# Fitting a helical minibinder to PraB

The starting design is a 64-residue minibinder that lays two helices across a mostly loop-covered face of PraB, a protein activator of alkane oxidation from Caulobacter. All structures and outcomes here are computed, and none has been checked by experiment.

Target sequence: MIKCAAVLSAAIALATAGAASSASAATFTPSPVANFTLSGNLTVSHPQATSVDCSVEMTGSIDTSGATAVISSVAIQPGDWACGYLLTASGAPWIVLPTSTSSVMIWMGFTSPWTCGGATTASWTNGAPSTVTFSGATVPGSPGCSVTGTLTASHSVTIM

Starting design: NSSSEKLVAELAYMLELYLRGRERIIDQAERNGDSDEEFKRQMSKMEKYFAKMLEAVLKEAAQQ

This is the structural model for those sequences.
Amino acid sequence: MIKCAAVLSAAIALATAGAASSASAATFTPSPVANFTLSGNLTVSHPQATSVDCSVEMTGSIDTSGATAVISSVAIQPGDWACGYLLTASGAPWIVLPTSTSSVMIWMGFTSPWTCGGATTASWTNGAPSTVTFSGATVPGSPGCSVTGTLTASHSVTIM
Amino acid sequence: NSSSEKLVAELAYMLELYLRGRERIIDQAERNGDSDEEFKRQMSKMEKYFAKMLEAVLKEAAQQ
Repeated sequence: MIKCAAVLSAAIALATAGAASSASAATFTPSPVANFTLSGNLTVSHPQATSVDCSVEMTGSIDTSGATAVISSVAIQPGDWACGYLLTASGAPWIVLPTSTSSVMIWMGFTSPWTCGGATTASWTNGAPSTVTFSGATVPGSPGCSVTGTLTASHSVTIM
Repeated sequence: NSSSEKLVAELAYMLELYLRGRERIIDQAERNGDSDEEFKRQMSKMEKYFAKMLEAVLKEAAQQ
């Protein structure tokens, strides 16, 4: 009985270890980070208006595990006439989830003056520095917004 | 009637946003020393933006 129980315990441990290793989650590294930035140019368009080209800077942090980042500040800087006027960021803080070593999901939002917001998928490229790329990415809404552009992460943030 | 009152209020608000947008472009051009071409480009972008927004508002109102 004890030997059979030991064999079952070993098999359960092996199956659990195998399942854990096949289901590893992507994480930001290093972690935690108190302050990192994403900066660059974004084109934001709404179907009931024309596109607006803005320089943006996002400031965020990475939690202790590296499982999430939070964008606490989104600065839409002067550029096209609507930047920081009719086009503003909404729904901050934005949660960022690494979904693979090459992708993230960001709960982002904009007002223009129609509001779009929700889960938005973007490409991630590890590098020195890493980049986030939006390629006509859909921000949910009624109707949603489209975002195109590339943001550069501060030099020390990658997804593993 | 309340649908006519809502449309008038919406158009009045759009006019306010348009006039403020013009002031922003003028102020930006003065602060930055924008060329005449850049000033006209920003004015044209704003006018196209509001023209498309106005079209959407009027289309929605016509369906009520």

The binder's Ile25, Met46 and Phe50 gather around target Trp81. Helix 1 also covers target Tyr85 and Leu86, while helix 2 runs from target Asp53 and Asp80 to the loop carrying target Gln48. Each candidate is made from the template, the best design so far, and mutations are always in the binder.

## Helix 1 and the target's Tyr85

What happens with Arg24→His and Met46→Val? Arg24 hydrogen-bonds to the backbone of target Trp81 and Cys83 and leans on Tyr85, while Met46 touches target Trp81.

Prediction: The candidate ranks far lower. Both new residues still reach target Trp81, but the links from position 24 to Cys83 and Tyr85 disappear, as do several polar contacts on helix 2. Histidine may be too short to span this loop, although the mutations are not tested separately.

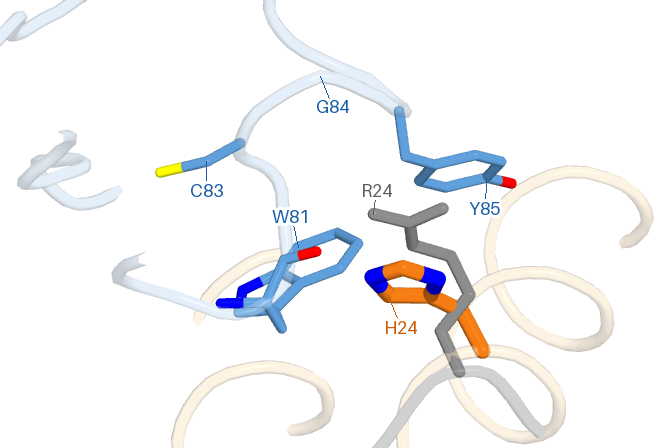
Arg24→His near target Trp81, Cys83 and Tyr85, with the old side chain gray, the new one orange and target residues blue. Throughout, dashed lines are the polar contacts of just the one model drawn; some don't hold up in repeat predictions, and the text doesn't count them.

What if Met46→Val, beside target Trp81, is paired with Arg20→Glu? Arg20 rests against target Tyr85.

Prediction: This pair is expected to reduce affinity greatly. No reliable bound arrangement emerges, so there are no new contacts to explain the loss.

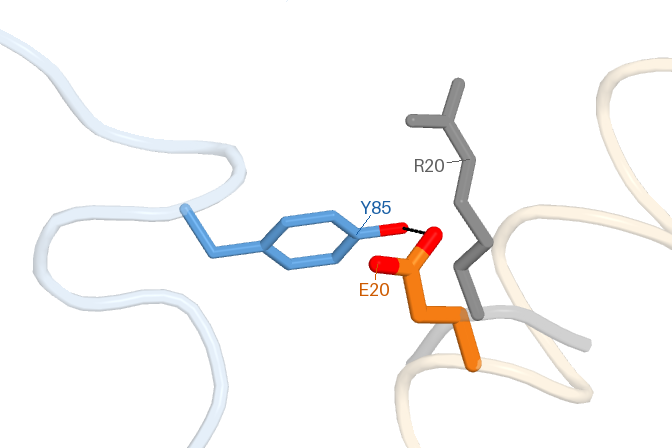
Arg20→Glu beside target Tyr85.

How do Leu17→His and Lys48→Arg fare? Leu17 touches target Leu86 and hydrogen-bonds through its own backbone to target Tyr85. Lys48 only grazes target Thr50.

Prediction: The candidate ranks higher and becomes the template. His17 hydrogen-bonds to target Tyr85 and stays against Leu86, while Arg48 remains peripheral. Binder Tyr13 now meets target Pro113, and binder Tyr49 trades its contact with target Leu86 for a backbone hydrogen bond to Thr50. Histidine may suit this spot by combining a flat ring with polar atoms, though either mutation could be responsible.

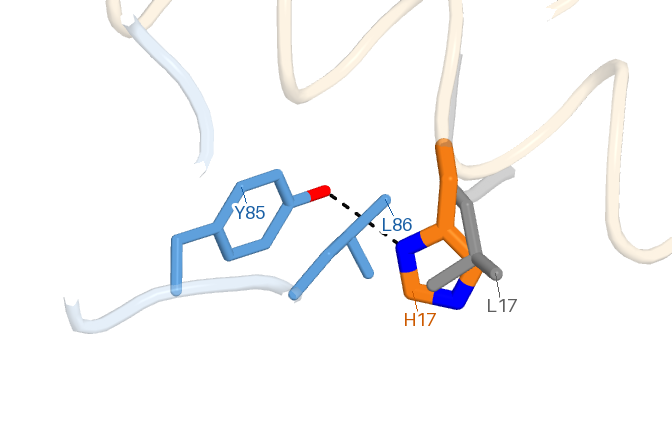
Leu17→His beside target Tyr85 and Leu86.

## Helix 2 and the target's Gln48 loop

What comes of Tyr49→Phe with Ala56→Ser? Tyr49 sits among target Ala49, Val52 and Trp81 and hydrogen-bonds to Ser112 and Thr50. Ala56 touches target Gln48.

Prediction: The ranking is essentially unchanged, and the template stays. Phe49 keeps the packing but loses the bonds to target Ser112, and Ser56 still meets target Gln48. This suggests that the ring at 49 matters more than its hydroxyl.

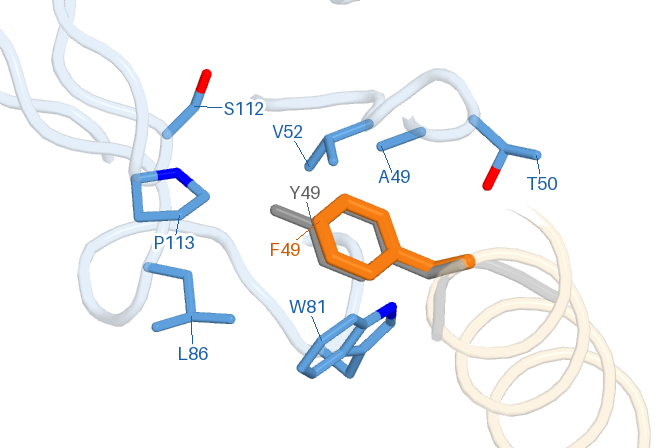
Tyr49→Phe among target Ala49, Val52, Trp81 and Ser112.

And Tyr49→Arg with Lys52→Asp? These replace the same ring and a lysine lying along target Gln48, Ala49 and Thr50.

Prediction: The candidate is far inferior by the score, and its placement on PraB is uncertain. A charge may fit poorly in the largely nonpolar site of the ring, and aspartate lacks lysine's long carbon chain for packing.

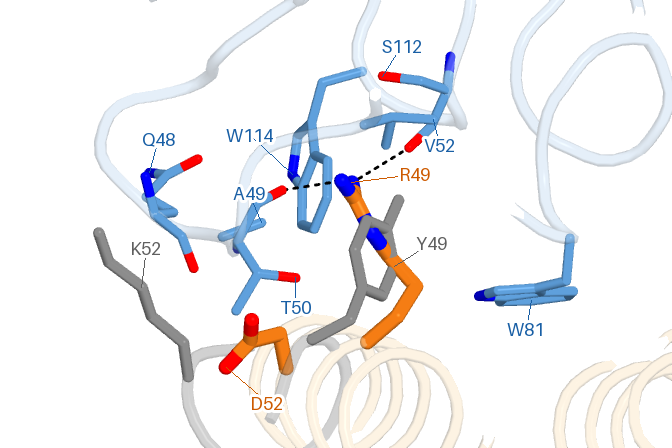
Tyr49→Arg and Lys52→Asp near target Gln48, Ala49, Thr50 and Trp81.

## Around the target's Trp81 loop

What follows from His17→Asn and Arg48→Leu? His17 engages target Tyr85 and Leu86, whereas Arg48 hardly reaches target Thr50.

Prediction: Much weaker binding is predicted. Asn17 keeps histidine's partners and Leu48 settles against target Thr50, so the local contacts do not explain the drop. Elsewhere some contacts form, but binder Tyr49 and Met53 lose their backbone hydrogen bonds to target Thr50 and Gln48, perhaps reflecting a shift of helix 2.

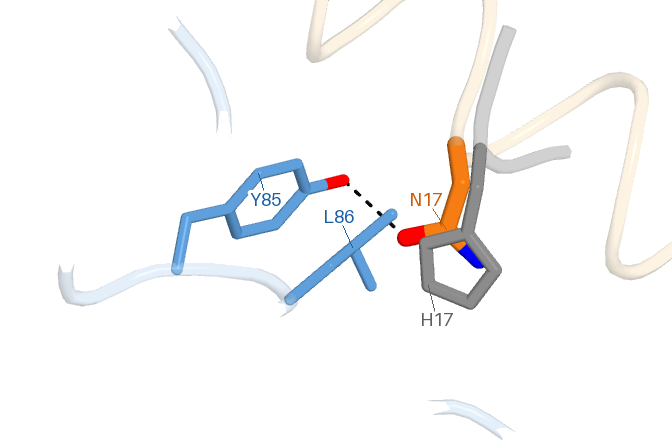
His17→Asn beside target Tyr85 and Leu86.

How does the template respond to Tyr13→Val and Gln42→Tyr? Tyr13 lies on target Pro113, and Gln42 hydrogen-bonds to target Asp80 and the Trp81 backbone.

Prediction: The mutations are expected to hurt badly, and no dependable complex is modelled. Glutamine's amide can both donate and accept hydrogen bonds in a geometry that tyrosine probably cannot copy. Losing the ring at 13 may also contribute.

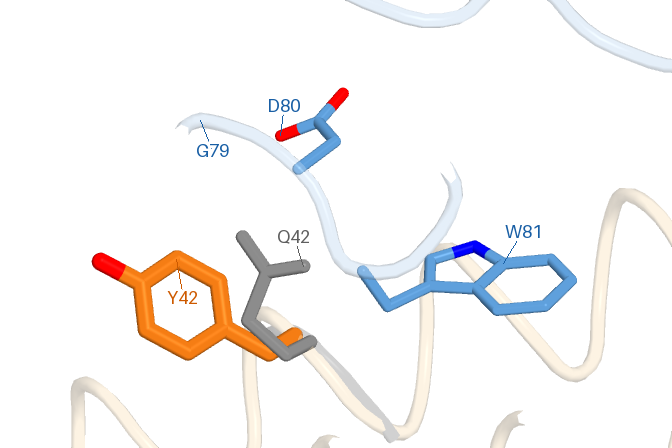
Gln42→Tyr, overlaid on the template's pose, near target Gly79, Asp80 and Trp81.

Where does Tyr49→Phe with Met53→Phe land? Tyr49 links target Trp81 and Ser112. Met53 touches target Trp114 and shares a backbone hydrogen bond with target Gln48.

Prediction: It ranks lower. Phe49 drops the bonds to target Ser112 and picks up Leu86, while Phe53 retains methionine's contacts. Because Tyr49→Phe is tolerated alongside Ser56, the rigid ring at 53 is the likelier cause, though the contacts do not show why.

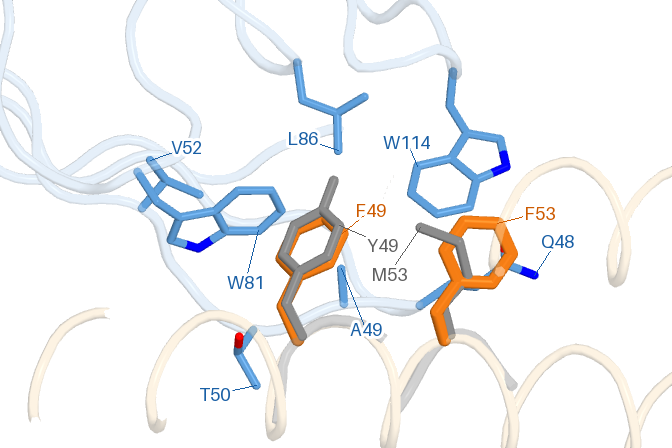
Tyr49→Phe and Met53→Phe near target Gln48, Trp81, Leu86 and Trp114.

What about Tyr13→Asn and Gln42→His, which change the ring on target Pro113 and the amide bonded to target Asp80 and Trp81?

Prediction: A large reduction in affinity is expected, with no clear docking position. Both replacements can form hydrogen bonds, so polarity alone seems insufficient at one or both sites.

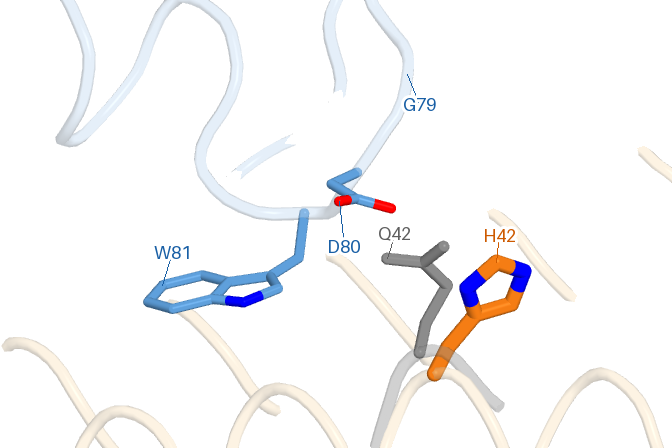
Gln42→His near target Gly79, Asp80 and Trp81.

What do Met46→Tyr and Met53→Tyr do? The methionines rest on target Trp81 and Trp114, respectively.

Prediction: The candidate ranks far below the template and cannot be placed reliably. Flexible methionines can adapt to a tryptophan's surface, whereas stiff, bulky tyrosines may crowd it.

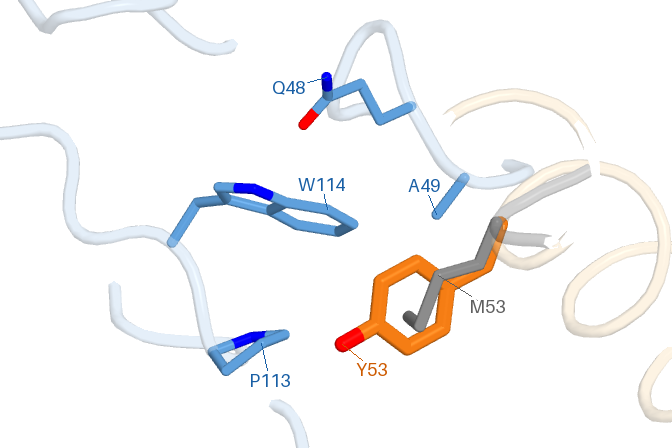
Met53→Tyr, overlaid on the template's pose, near target Gln48, Pro113 and Trp114.

How does Gln42→Met with Tyr49→Gln compare? Gln42 bonds to target Asp80 and Trp81, and Tyr49 nestles among target Ala49, Val52 and Trp81.

Prediction: By the score it is greatly inferior, and its binding mode is unresolved. Methionine cannot replace the amide's hydrogen bonds, and glutamine offers no aromatic face. Either loss might account for the result.

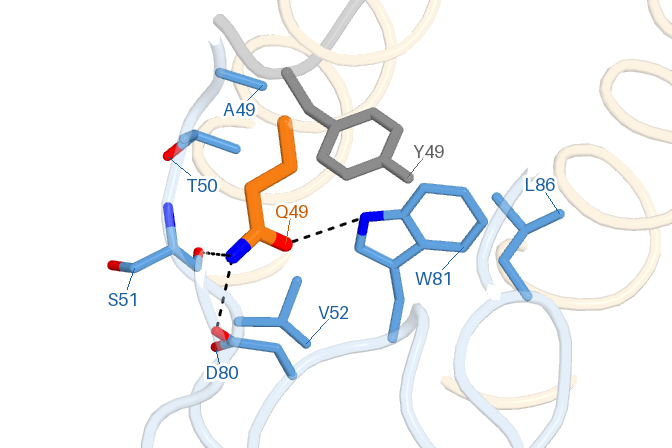
Tyr49→Gln among target Ala49, Val52, Trp81 and Leu86.

What is the effect of His17→Trp and Phe50→Tyr? His17 contacts target Tyr85 and Leu86, and Phe50 lies against target Trp81 and Leu86.

Prediction: This candidate is predicted to bind far more weakly, without a trustworthy pose. Tryptophan may be too large at 17, or a hydroxyl at 50 may lack a partner among nonpolar neighbours.

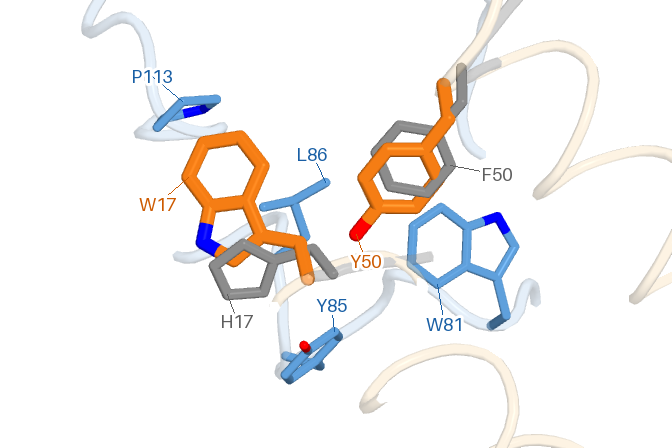
His17→Trp and Phe50→Tyr near target Trp81, Tyr85, Leu86 and Pro113.

What results from Gly21→Phe and Ala56→Ile? Gly21 just brushes target Trp81 and Tyr85, and Ala56 meets target Gln48.

Prediction: The pair ranks much lower and yields no convincing complex. Glycine may leave room for the target's rings that phenylalanine would take away, although the branched Ile56 could also interfere.

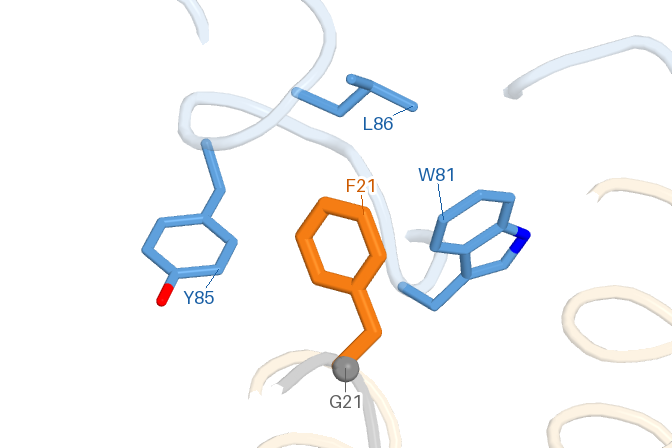
Gly21→Phe near target Trp81, Tyr85 and Leu86.

## The target's acidic patch and neighbouring rings

How do Lys45→Ile and Tyr49→Arg perform? Lys45 forms salt bridges with target Asp53 and Asp80, while Tyr49 presses against target Val52 and Trp81.

Prediction: They are expected to hurt severely, and the bound structure is left in doubt. Isoleucine cannot form salt bridges, but Arg49 has already appeared in a much lower-ranked candidate, so the cost of losing lysine is unclear.

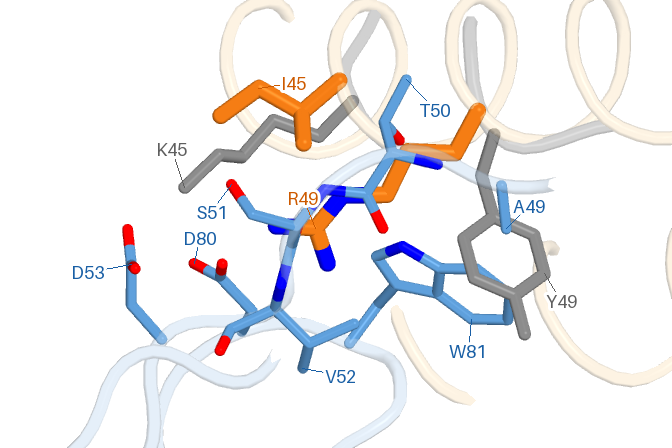
Lys45→Ile and Tyr49→Arg, overlaid on the template's pose, near target Val52, Asp53, Asp80 and Trp81.

What happens with Met46→Val and Val57→Ala? Met46 touches target Trp81, and Val57 has no consistent contact with PraB.

Prediction: The candidate is predicted to bind more tightly and becomes the template. Val46 stays on target Trp81. Binder Tyr49 regains target Leu86 while losing hydrogen bonds to target Thr50 and the Ser112 side chain. Smaller side chains may let helix 2 settle differently, but neither mutation is isolated. The result also suggests that the earlier Val46 candidates suffer mainly from replacing binder Arg24 or Arg20, though their template differs.

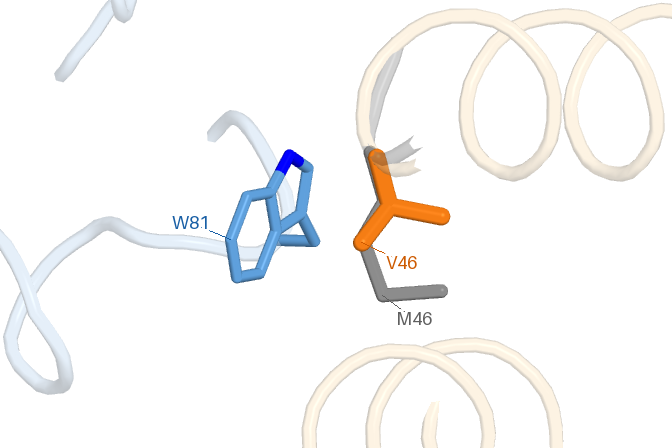
Met46→Val beside target Trp81.

On this template, what do Arg24→His and Ile25→Val bring? Arg24 bonds to the backbone of target Trp81 and Cys83 and rests on Tyr85. Ile25 touches target Trp81.

Prediction: The candidate ranks lower. His24 contacts target Trp81 and Tyr85 but again misses Cys83. Val25 keeps its contact, while binder Arg20 leaves target Tyr85. Both His24 candidates thus point to the value of arginine's reach, without proving it.

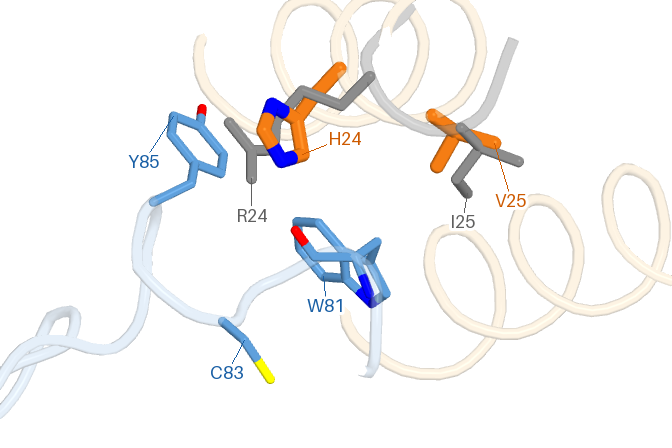
Arg24→His and Ile25→Val near target Trp81, Cys83 and Tyr85.

## The whole interface

The best design carries Leu17→His, Met46→Val, Lys48→Arg and Val57→Ala. It ranks higher than the start, and its interface is predicted with confidence.

Final design: NSSSEKLVAELAYMLEHYLRGRERIIDQAERNGDSDEEFKRQMSKVERYFAKMLEAALKEAAQQ

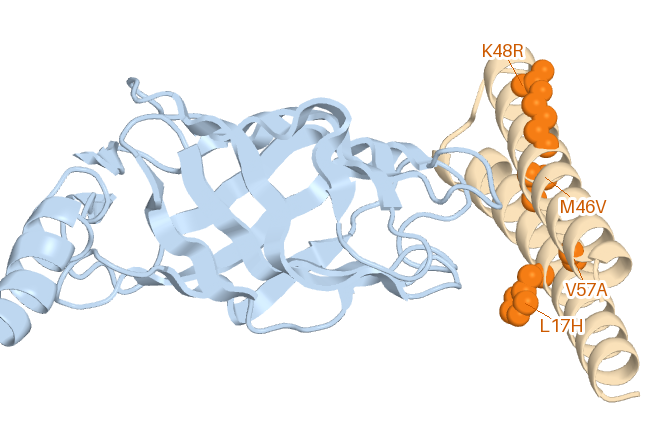
The final complex, with the target pale blue, the binder pale orange and side chains that differ from the start as orange spheres.

The predictions favor a close nonpolar fit around target Trp81, supplied by binder Ile25, Val46, Phe50 and an aromatic ring at 49 whose hydroxyl appears optional. Around that core they favor polar side chains with enough reach: Arg24 and Gln42 for the target's loop backbone, and Lys45 for target Asp53 and Asp80. At the edges, binder His17 and Arg20 hold target Tyr85, binder Tyr13 and a flexible Met53 cover target Pro113 and Trp114, and binder Lys52 and a small residue at 56 follow the target's Gln48 loop.

They disfavor larger rings at binder positions 17, 21, 46 and 53, acidic residues at 20 and 52, arginine or glutamine at 49, and replacing the polar anchors at 24, 42 and 45. Because the mutations come in pairs, each of these single-position preferences remains an inference.